Mutational analysis of a nanobody designed against RluA

The target was the dual-specificity RNA pseudouridine synthase RluA.

Target sequence: MNNPSPPKFVYRPPMEPYLEVLHVDQDILVVNKPSGLLSVPGKAAEHADCVEQRAQEQFPDARIVHRLDLDTSGVFVLAMNREAHRHLGLQFERRKTSKTYVARVSGVPVTEKGRVTLPLRCDWPNRPKQMVCFEHGKAAHTDWQVMEHDLKTAKLRLIPITGRSHQLRVHLLAIGHPILGDRFYAQGDALTASDRLLLHAQTLTLHHPSNGERVTFTVPCPF

Starting nanobody, numbered sequentially rather than by an antibody scheme: QVQLVESGGGLVQAGGSLRLSCAASGSTDDLNPMGWYRQAPGKQRDFLAVIDNDGDTNYADSVKGRFTISRDNAKNTAYLQMNSLKVEDTAVYYCAATLKFNPDDLYWGQGTQVTVSS

This is the structural model for those sequences.
Amino acid sequence: MNNPSPPKFVYRPPMEPYLEVLHVDQDILVVNKPSGLLSVPGKAAEHADCVEQRAQEQFPDARIVHRLDLDTSGVFVLAMNREAHRHLGLQFERRKTSKTYVARVSGVPVTEKGRVTLPLRCDWPNRPKQMVCFEHGKAAHTDWQVMEHDLKTAKLRLIPITGRSHQLRVHLLAIGHPILGDRFYAQGDALTASDRLLLHAQTLTLHHPSNGERVTFTVPCPF
Amino acid sequence: QVQLVESGGGLVQAGGSLRLSCAASGSTDDLNPMGWYRQAPGKQRDFLAVIDNDGDTNYADSVKGRFTISRDNAKNTAYLQMNSLKVEDTAVYYCAATLKFNPDDLYWGQGTQVTVSS
């Protein structure tokens, strides 16, 4: 019996809108990253098109301070100068930002809210997939809450306390509720229910680099 | 933009030891993690060991207890100490690494040959 072929990756990022700017000032640029656009350039030459490159075409000093997965959409911030880059970078490193995500998942959780604290690491034989690993994983923490559901799926609000690679996707898989359209972690009906990953970065709260005031940026969930 | 260069390969008798080095250069400030793979002729590339910048490691079962990965973050260099080498350890050994903001891509070195003779 033939093993299933791994999913093929064809990089065709959305071109319209090319760059959706939500806010710009001397220190920060906030955009709505679409699903299917890389945060930073990939290794292959055809993977050069990304949020950072598109931002730099209009804002040459824009620099990355965090990432979203290829297929995740939503609020994305860039630094506009060196001091803002340092300031924002430290906020992400020290977990001084607050974030909410929305996902639609397969199945309906039996409780209305929960917490996942399963440690995560890269599954090196099957990279870039990540996995739960108690022996060698790093601490990871996701709070979740049901927003609404139908008979077969649920929309969840997600609050990642930590920011491990693929954290929300793996944590939701681990509790039996893979995100719809997830090319790495969903199978069967959960995979085919959507042609994109149904994961969206809805809000980002940070301290503005110039004055330290807390500001929140919101992009409504498009699904 | 990231280059990985392995060194330390060569010919060694069974039971012997070798230490491989992987020096990273280019845009290296955010390499995490770094690791080692090997590929024997006609076989697929096998995972051996990985280390992150906190020093946490993971090993393939086939090399646990015999191989030790380490890294020097200041030099952006990873090492693989290989002890008690066996003829079946003969392969091309590849260094690998990911970038912090691009974890889905894996950068590879050119490889270094290790040959274990009986």

All structures and binding outcomes described here were computed, not measured in experiments.

The first mutant, p.Asp52Asn/p.Asp56Tyr, replaced two binder CDR2 aspartates that formed salt bridges with target Lys138. Predicted binding was greatly reduced relative to the starting design, which served as the initial reference. No reliable pose emerged. Loss of charge pairing was a plausible cause, although the two mutations were not separated.

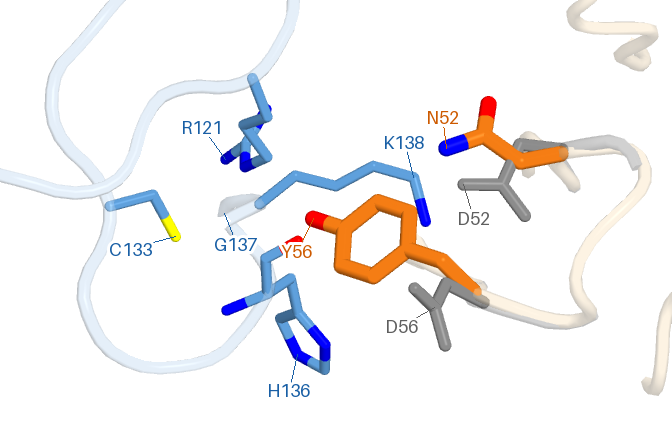
Mutant p.Asp52Asn/p.Asp56Tyr laid onto the earlier pose near target His136 and Lys138, with old side chains gray, new ones orange and target residues blue. The close-ups each come from a single predicted structure, whose polar contacts are dashed; the discussion ignores those that don't recur across predictions.

In p.Asn58Arg/p.Asn102Gly, the original CDR2 Asn58 grazed target Arg121 and His136, while CDR3 Asn102 contacted target Val40 and hydrogen-bonded to the target Pro41 backbone. This mutant was far inferior by the score and could not be placed with confidence. Repulsion from target Arg121 or a more flexible CDR3 may have contributed.

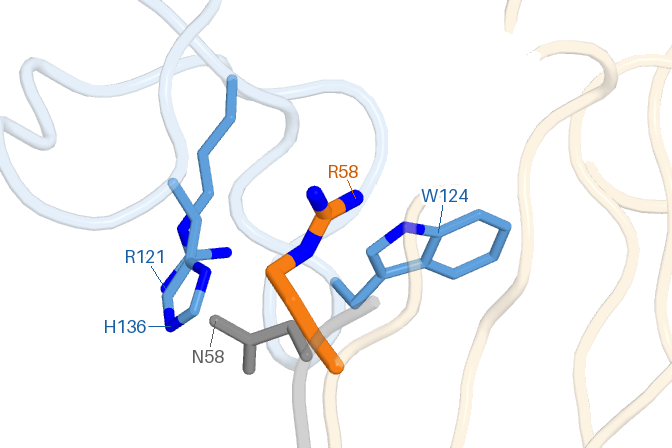
Mutation p.Asn58Arg beside target Arg121, Trp124 and His136.

Mutation p.Asn58Ile changed only the loosely engaged CDR2 asparagine. Predicted binding was improved, and the mutant became the reference. Ile58 lay against target Arg121, Trp124 and His136, suggesting that a nonpolar side chain made better use of this partly aromatic surface.

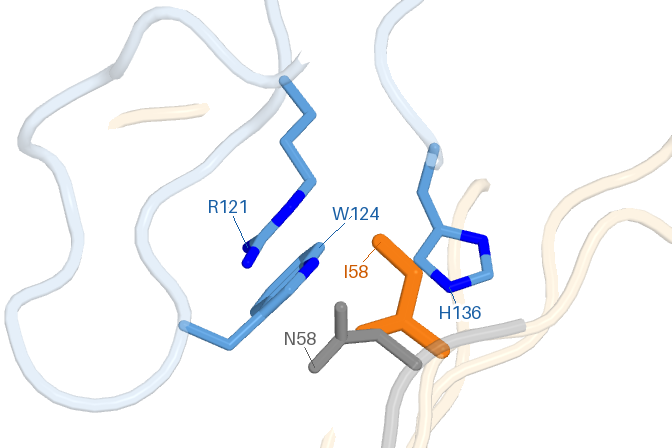
Mutation p.Asn58Ile with target Arg121, Trp124 and His136.

Next, p.Ile58Leu moved the branch point of the side chain touching those residues. Predicted binding was essentially unchanged, and Ile58 was retained. Leucine contacted target Arg121 and His136 but not Trp124, so the site appeared to tolerate some variation in hydrophobic shape.

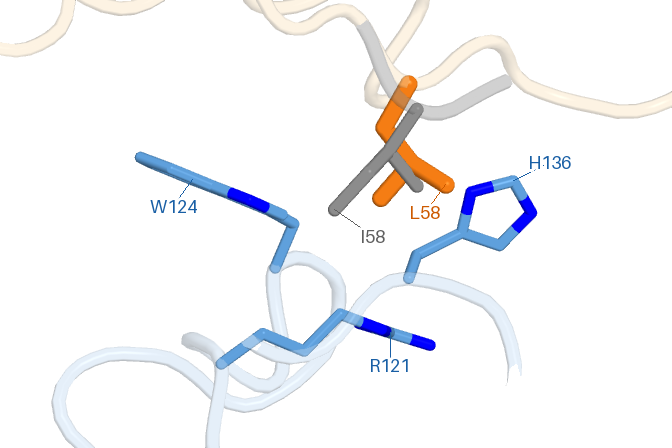
Mutation p.Ile58Leu near target Arg121, Trp124 and His136.

Mutant p.Pro103Ala/p.Asp104Trp altered CDR3, where Pro103 rested on target Arg67 and Asp104 on target Pro128. The pair was predicted to weaken binding. Both new residues made backbone hydrogen bonds to target Arg127, and Trp104 reached target Phe9, Leu70 and Phe184. These gains apparently did not offset losing the original contacts and that of binder Asn102 with target Val40.

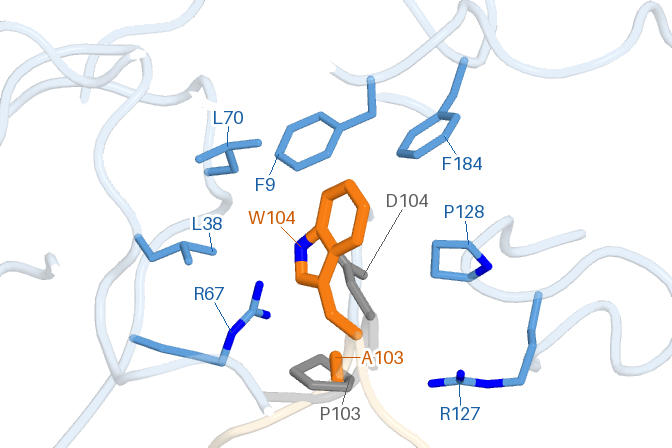
Mutations p.Pro103Ala/p.Asp104Trp among target Phe9, Arg67, Leu70, Arg127 and Phe184.

With p.Ile58Glu, an acid replaced the isoleucine lying against target Arg121, Trp124 and His136. The change was expected to hurt. Glu58 formed a salt bridge with target Arg121 and a hydrogen bond to target Trp124, but no longer packed against either aromatic ring. The polar bonds probably did not repay the lost packing and the cost of desolvating a carboxylate.

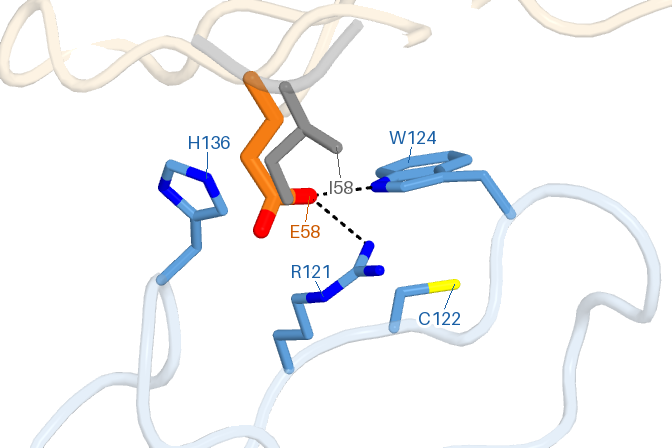
Mutation p.Ile58Glu beside target Arg121, Trp124 and His136.

In p.Lys100Arg/p.Pro103Ala/p.Asp104Trp, the replaced CDR3 residues were Lys100, which brushed target Arg67, Pro103, which rested on it, and Asp104, which touched target Pro128. Predicted binding was reduced. Arg100 only skimmed target Gly89 and Glu93. Trp104 met target Pro6, Pro7, Phe9 and Phe184, the backbones of Ala103 and Trp104 bonded to target Arg127, and binder Trp108 reached target Pro4. The contacts did not readily explain the decline.

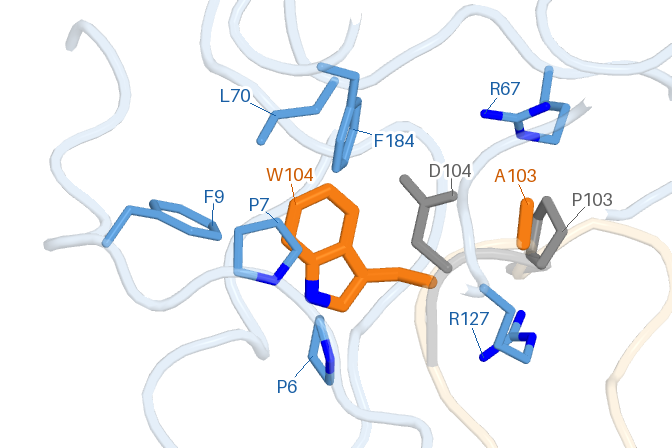
Mutations p.Pro103Ala/p.Asp104Trp with target Pro6, Pro7, Phe9 and Phe184.

Mutant p.Val50Trp/p.Asp52Gln/p.Leu106Gln spanned two loops. In CDR2, Val50 had touched target Trp124 and Asp52 had paired with target Lys138; in CDR3, Leu106 had contacted target Arg127 and made a backbone hydrogen bond to target Lys43. The combination was predicted to destabilize the complex severely. Its pose was uncertain, leaving crowding, lost charge pairing and lost hydrophobic contact as unresolved possibilities.

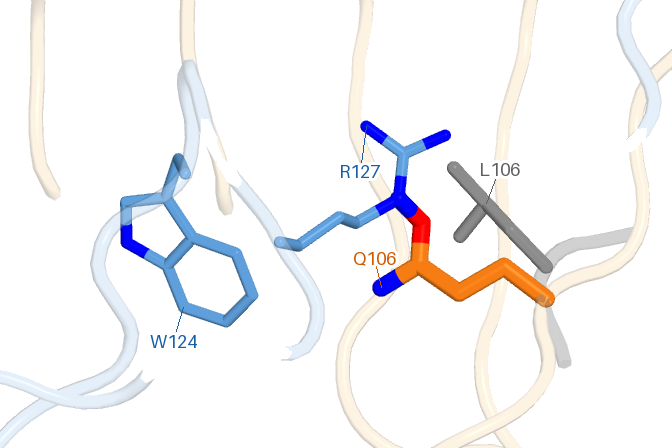
Mutation p.Leu106Gln near target Trp124 and Arg127.

Mutation p.Leu106Glu introduced a charge where leucine lay against target Arg127. The mutant was inferior by the score, although Glu106 preserved the leucine's contacts and added a salt bridge to that arginine. Binder Asp104 now sat close to target Asp69, so repulsion, together with desolvation of the glutamate, may have outweighed the new bridge.

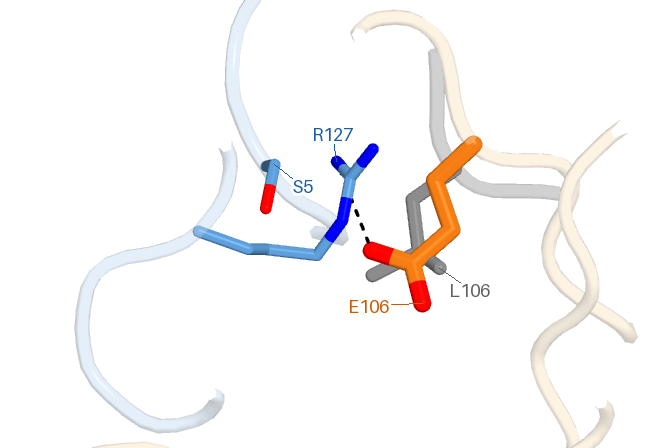
Mutation p.Leu106Glu with target Ser5 and Arg127.

In p.Ile58Gln, a neutral amide replaced the isoleucine contacting target Arg121, Trp124 and His136. This was predicted to weaken binding. Gln58 hydrogen-bonded to target Arg121 and packed against it and target Trp124. Like glutamate, and unlike leucine, it lost target His136, suggesting that nonpolar contact extending to this histidine mattered.

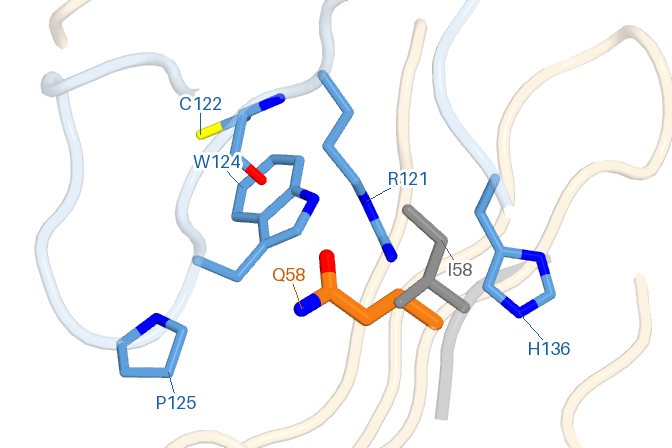
Mutation p.Ile58Gln beside target Arg121, Trp124 and His136.

Mutant p.Asp104Trp/p.Leu106Tyr put aromatic residues where Asp104 touched target Pro128 and Leu106 engaged target Lys43 and Arg127. Predicted binding was sharply reduced. No dependable model of the complex resulted; two bulky rings may have been hard to accommodate in this background.

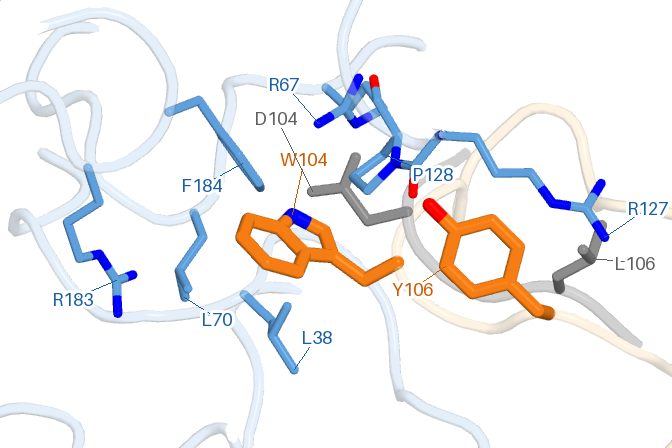
Mutations p.Asp104Trp/p.Leu106Tyr among target Leu70, Arg127, Pro128 and Phe184.

Mutant p.Pro33Ala/p.Ile58Tyr/p.Leu106Tyr altered all three CDRs. Pro33 had rested on target Trp124, Ile58 on target Arg121, Trp124 and His136, and Leu106 on target Arg127. It was superior by the score and became the reference. The earlier contacts persisted, while Tyr58 added a hydrogen bond to target Arg121 and Tyr106 extended to target Trp124 and Pro128. Binder Tyr37 and Trp108 also gained contact with target Arg127. Broader coverage of this target loop probably helped, but no single mutation could be credited.

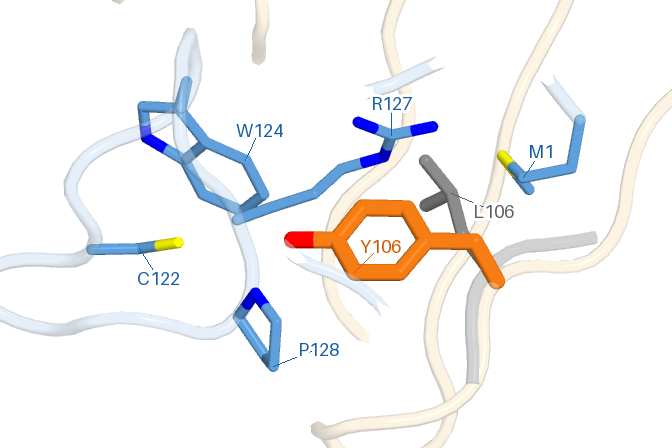
Mutation p.Leu106Tyr with target Trp124, Arg127 and Pro128.

On this reference, p.Asp104Trp replaced an aspartate that touched target Pro128 and hydrogen-bonded to target His166. It was predicted to destabilize the complex. Trp104 contacted target Phe9, Leu70, Pro128 and Phe184, but the histidine bond disappeared. Binder Tyr37 also lost its contacts with target Trp124 and Arg127, as did binder Phe47 with target Pro125, suggesting that fitting the indole disturbed the framework's seating.

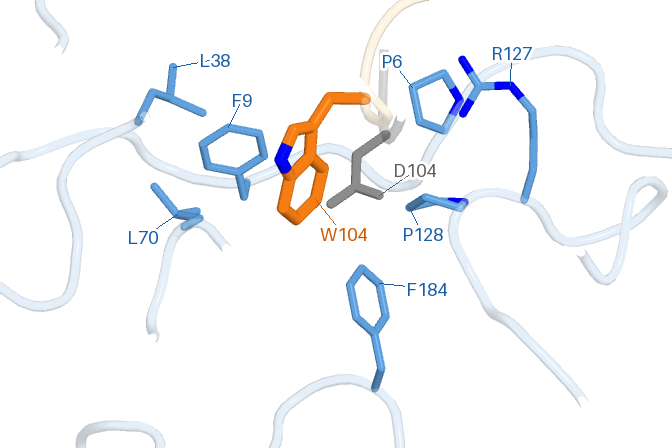
Mutation p.Asp104Trp among target Phe9, Leu70, Pro128 and Phe184.

Mutation p.Tyr107Glu removed a CDR3 ring that lay along target Lys43. Predicted binding was reduced. Glu107 formed a salt bridge with that lysine, but the packing was lost, as was the backbone hydrogen bond from binder Tyr106. Contacts of binder Tyr37 with target Arg127 and binder Asp104 with target His166 also vanished. The ring may have helped position the loop.

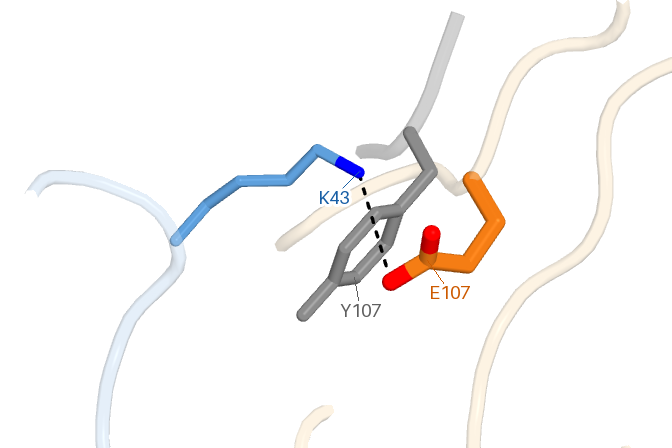
Mutation p.Tyr107Glu beside target Lys43.

The pair p.Pro103Ala/p.Asp104Trp was then introduced into the current reference, where Pro103 contacted target Arg67 and Asp104 engaged target Pro128 and His166. It was predicted to strengthen binding and was carried forward. Ala103 made a backbone hydrogen bond to target Arg127, and Trp104 nestled among target Pro7, Phe9, Leu70, Pro128 and Phe184. Binder Arg45 gained contact with target Asn3 and Pro4, and binder Thr98 with target Arg127, although binder Tyr37 and Asn102 lost contacts. Because p.Asp104Trp alone was inferior on the same reference, alanine made the difference, perhaps by freeing the backbone to seat the indole. The same pair had been inferior earlier, so its benefit apparently also required one or more of the mutations at binder positions 33, 58 and 106.

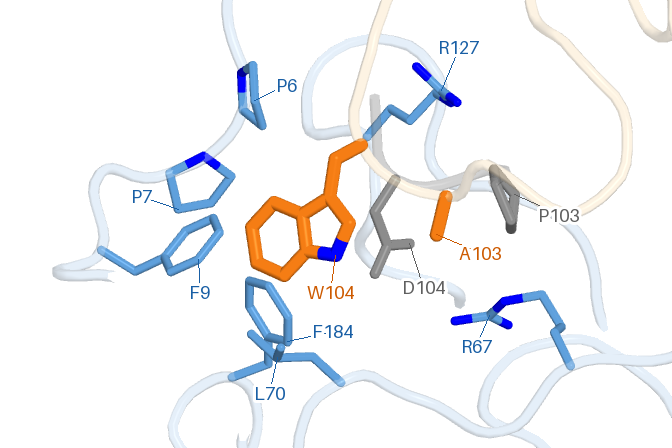
Mutations p.Pro103Ala/p.Asp104Trp with target Pro7, Phe9, Leu70, Arg127 and Phe184.

The best design overall was p.Pro33Ala/p.Asn58Tyr/p.Pro103Ala/p.Asp104Trp/p.Leu106Tyr. It was far superior to the starting nanobody by the score, and its interface was modelled with confidence.

Final sequence: QVQLVESGGGLVQAGGSLRLSCAASGSTDDLNAMGWYRQAPGKQRDFLAVIDNDGDTYYADSVKGRFTISRDNAKNTAYLQMNSLKVEDTAVYYCAATLKFNAWDYYWGQGTQVTVSS

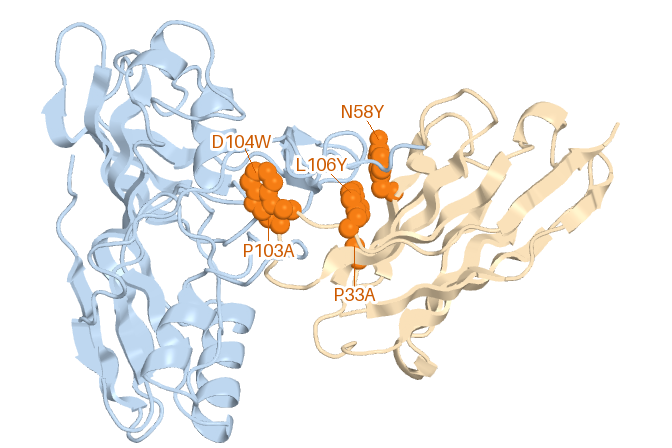
The final complex, with the target pale blue, the binder pale orange and side chains differing from the start as orange spheres.

Overall, the predictions favored nonpolar and aromatic coverage of the target surface around Trp124. Binder Ala33, Phe47 and Val50 surrounded that tryptophan, and binder Tyr106 lay against target Arg127. Binder position 58 was best served by a hydrophobic or aromatic side chain spanning target Arg121 and His136, while binder Asp52, Asp54 and Asp56 supplied negative charge for target Lys138. In CDR3, Phe101, which was never varied, covered target Val40 and Ile64 through Arg67, and Tyr107 lay along target Lys43. Binder Trp104 was favored in the hydrophobic patch around target Phe9 and Phe184 only alongside binder Ala103, in the background carrying Ala33, Tyr58 and Tyr106. The predictions argued against trading packing for a salt bridge at binder positions 58, 106 or 107, against an amide at 58, and against tryptophan at 104 next to proline at 103. They also disfavored removing the CDR2 aspartates, although that evidence came only from combined mutations.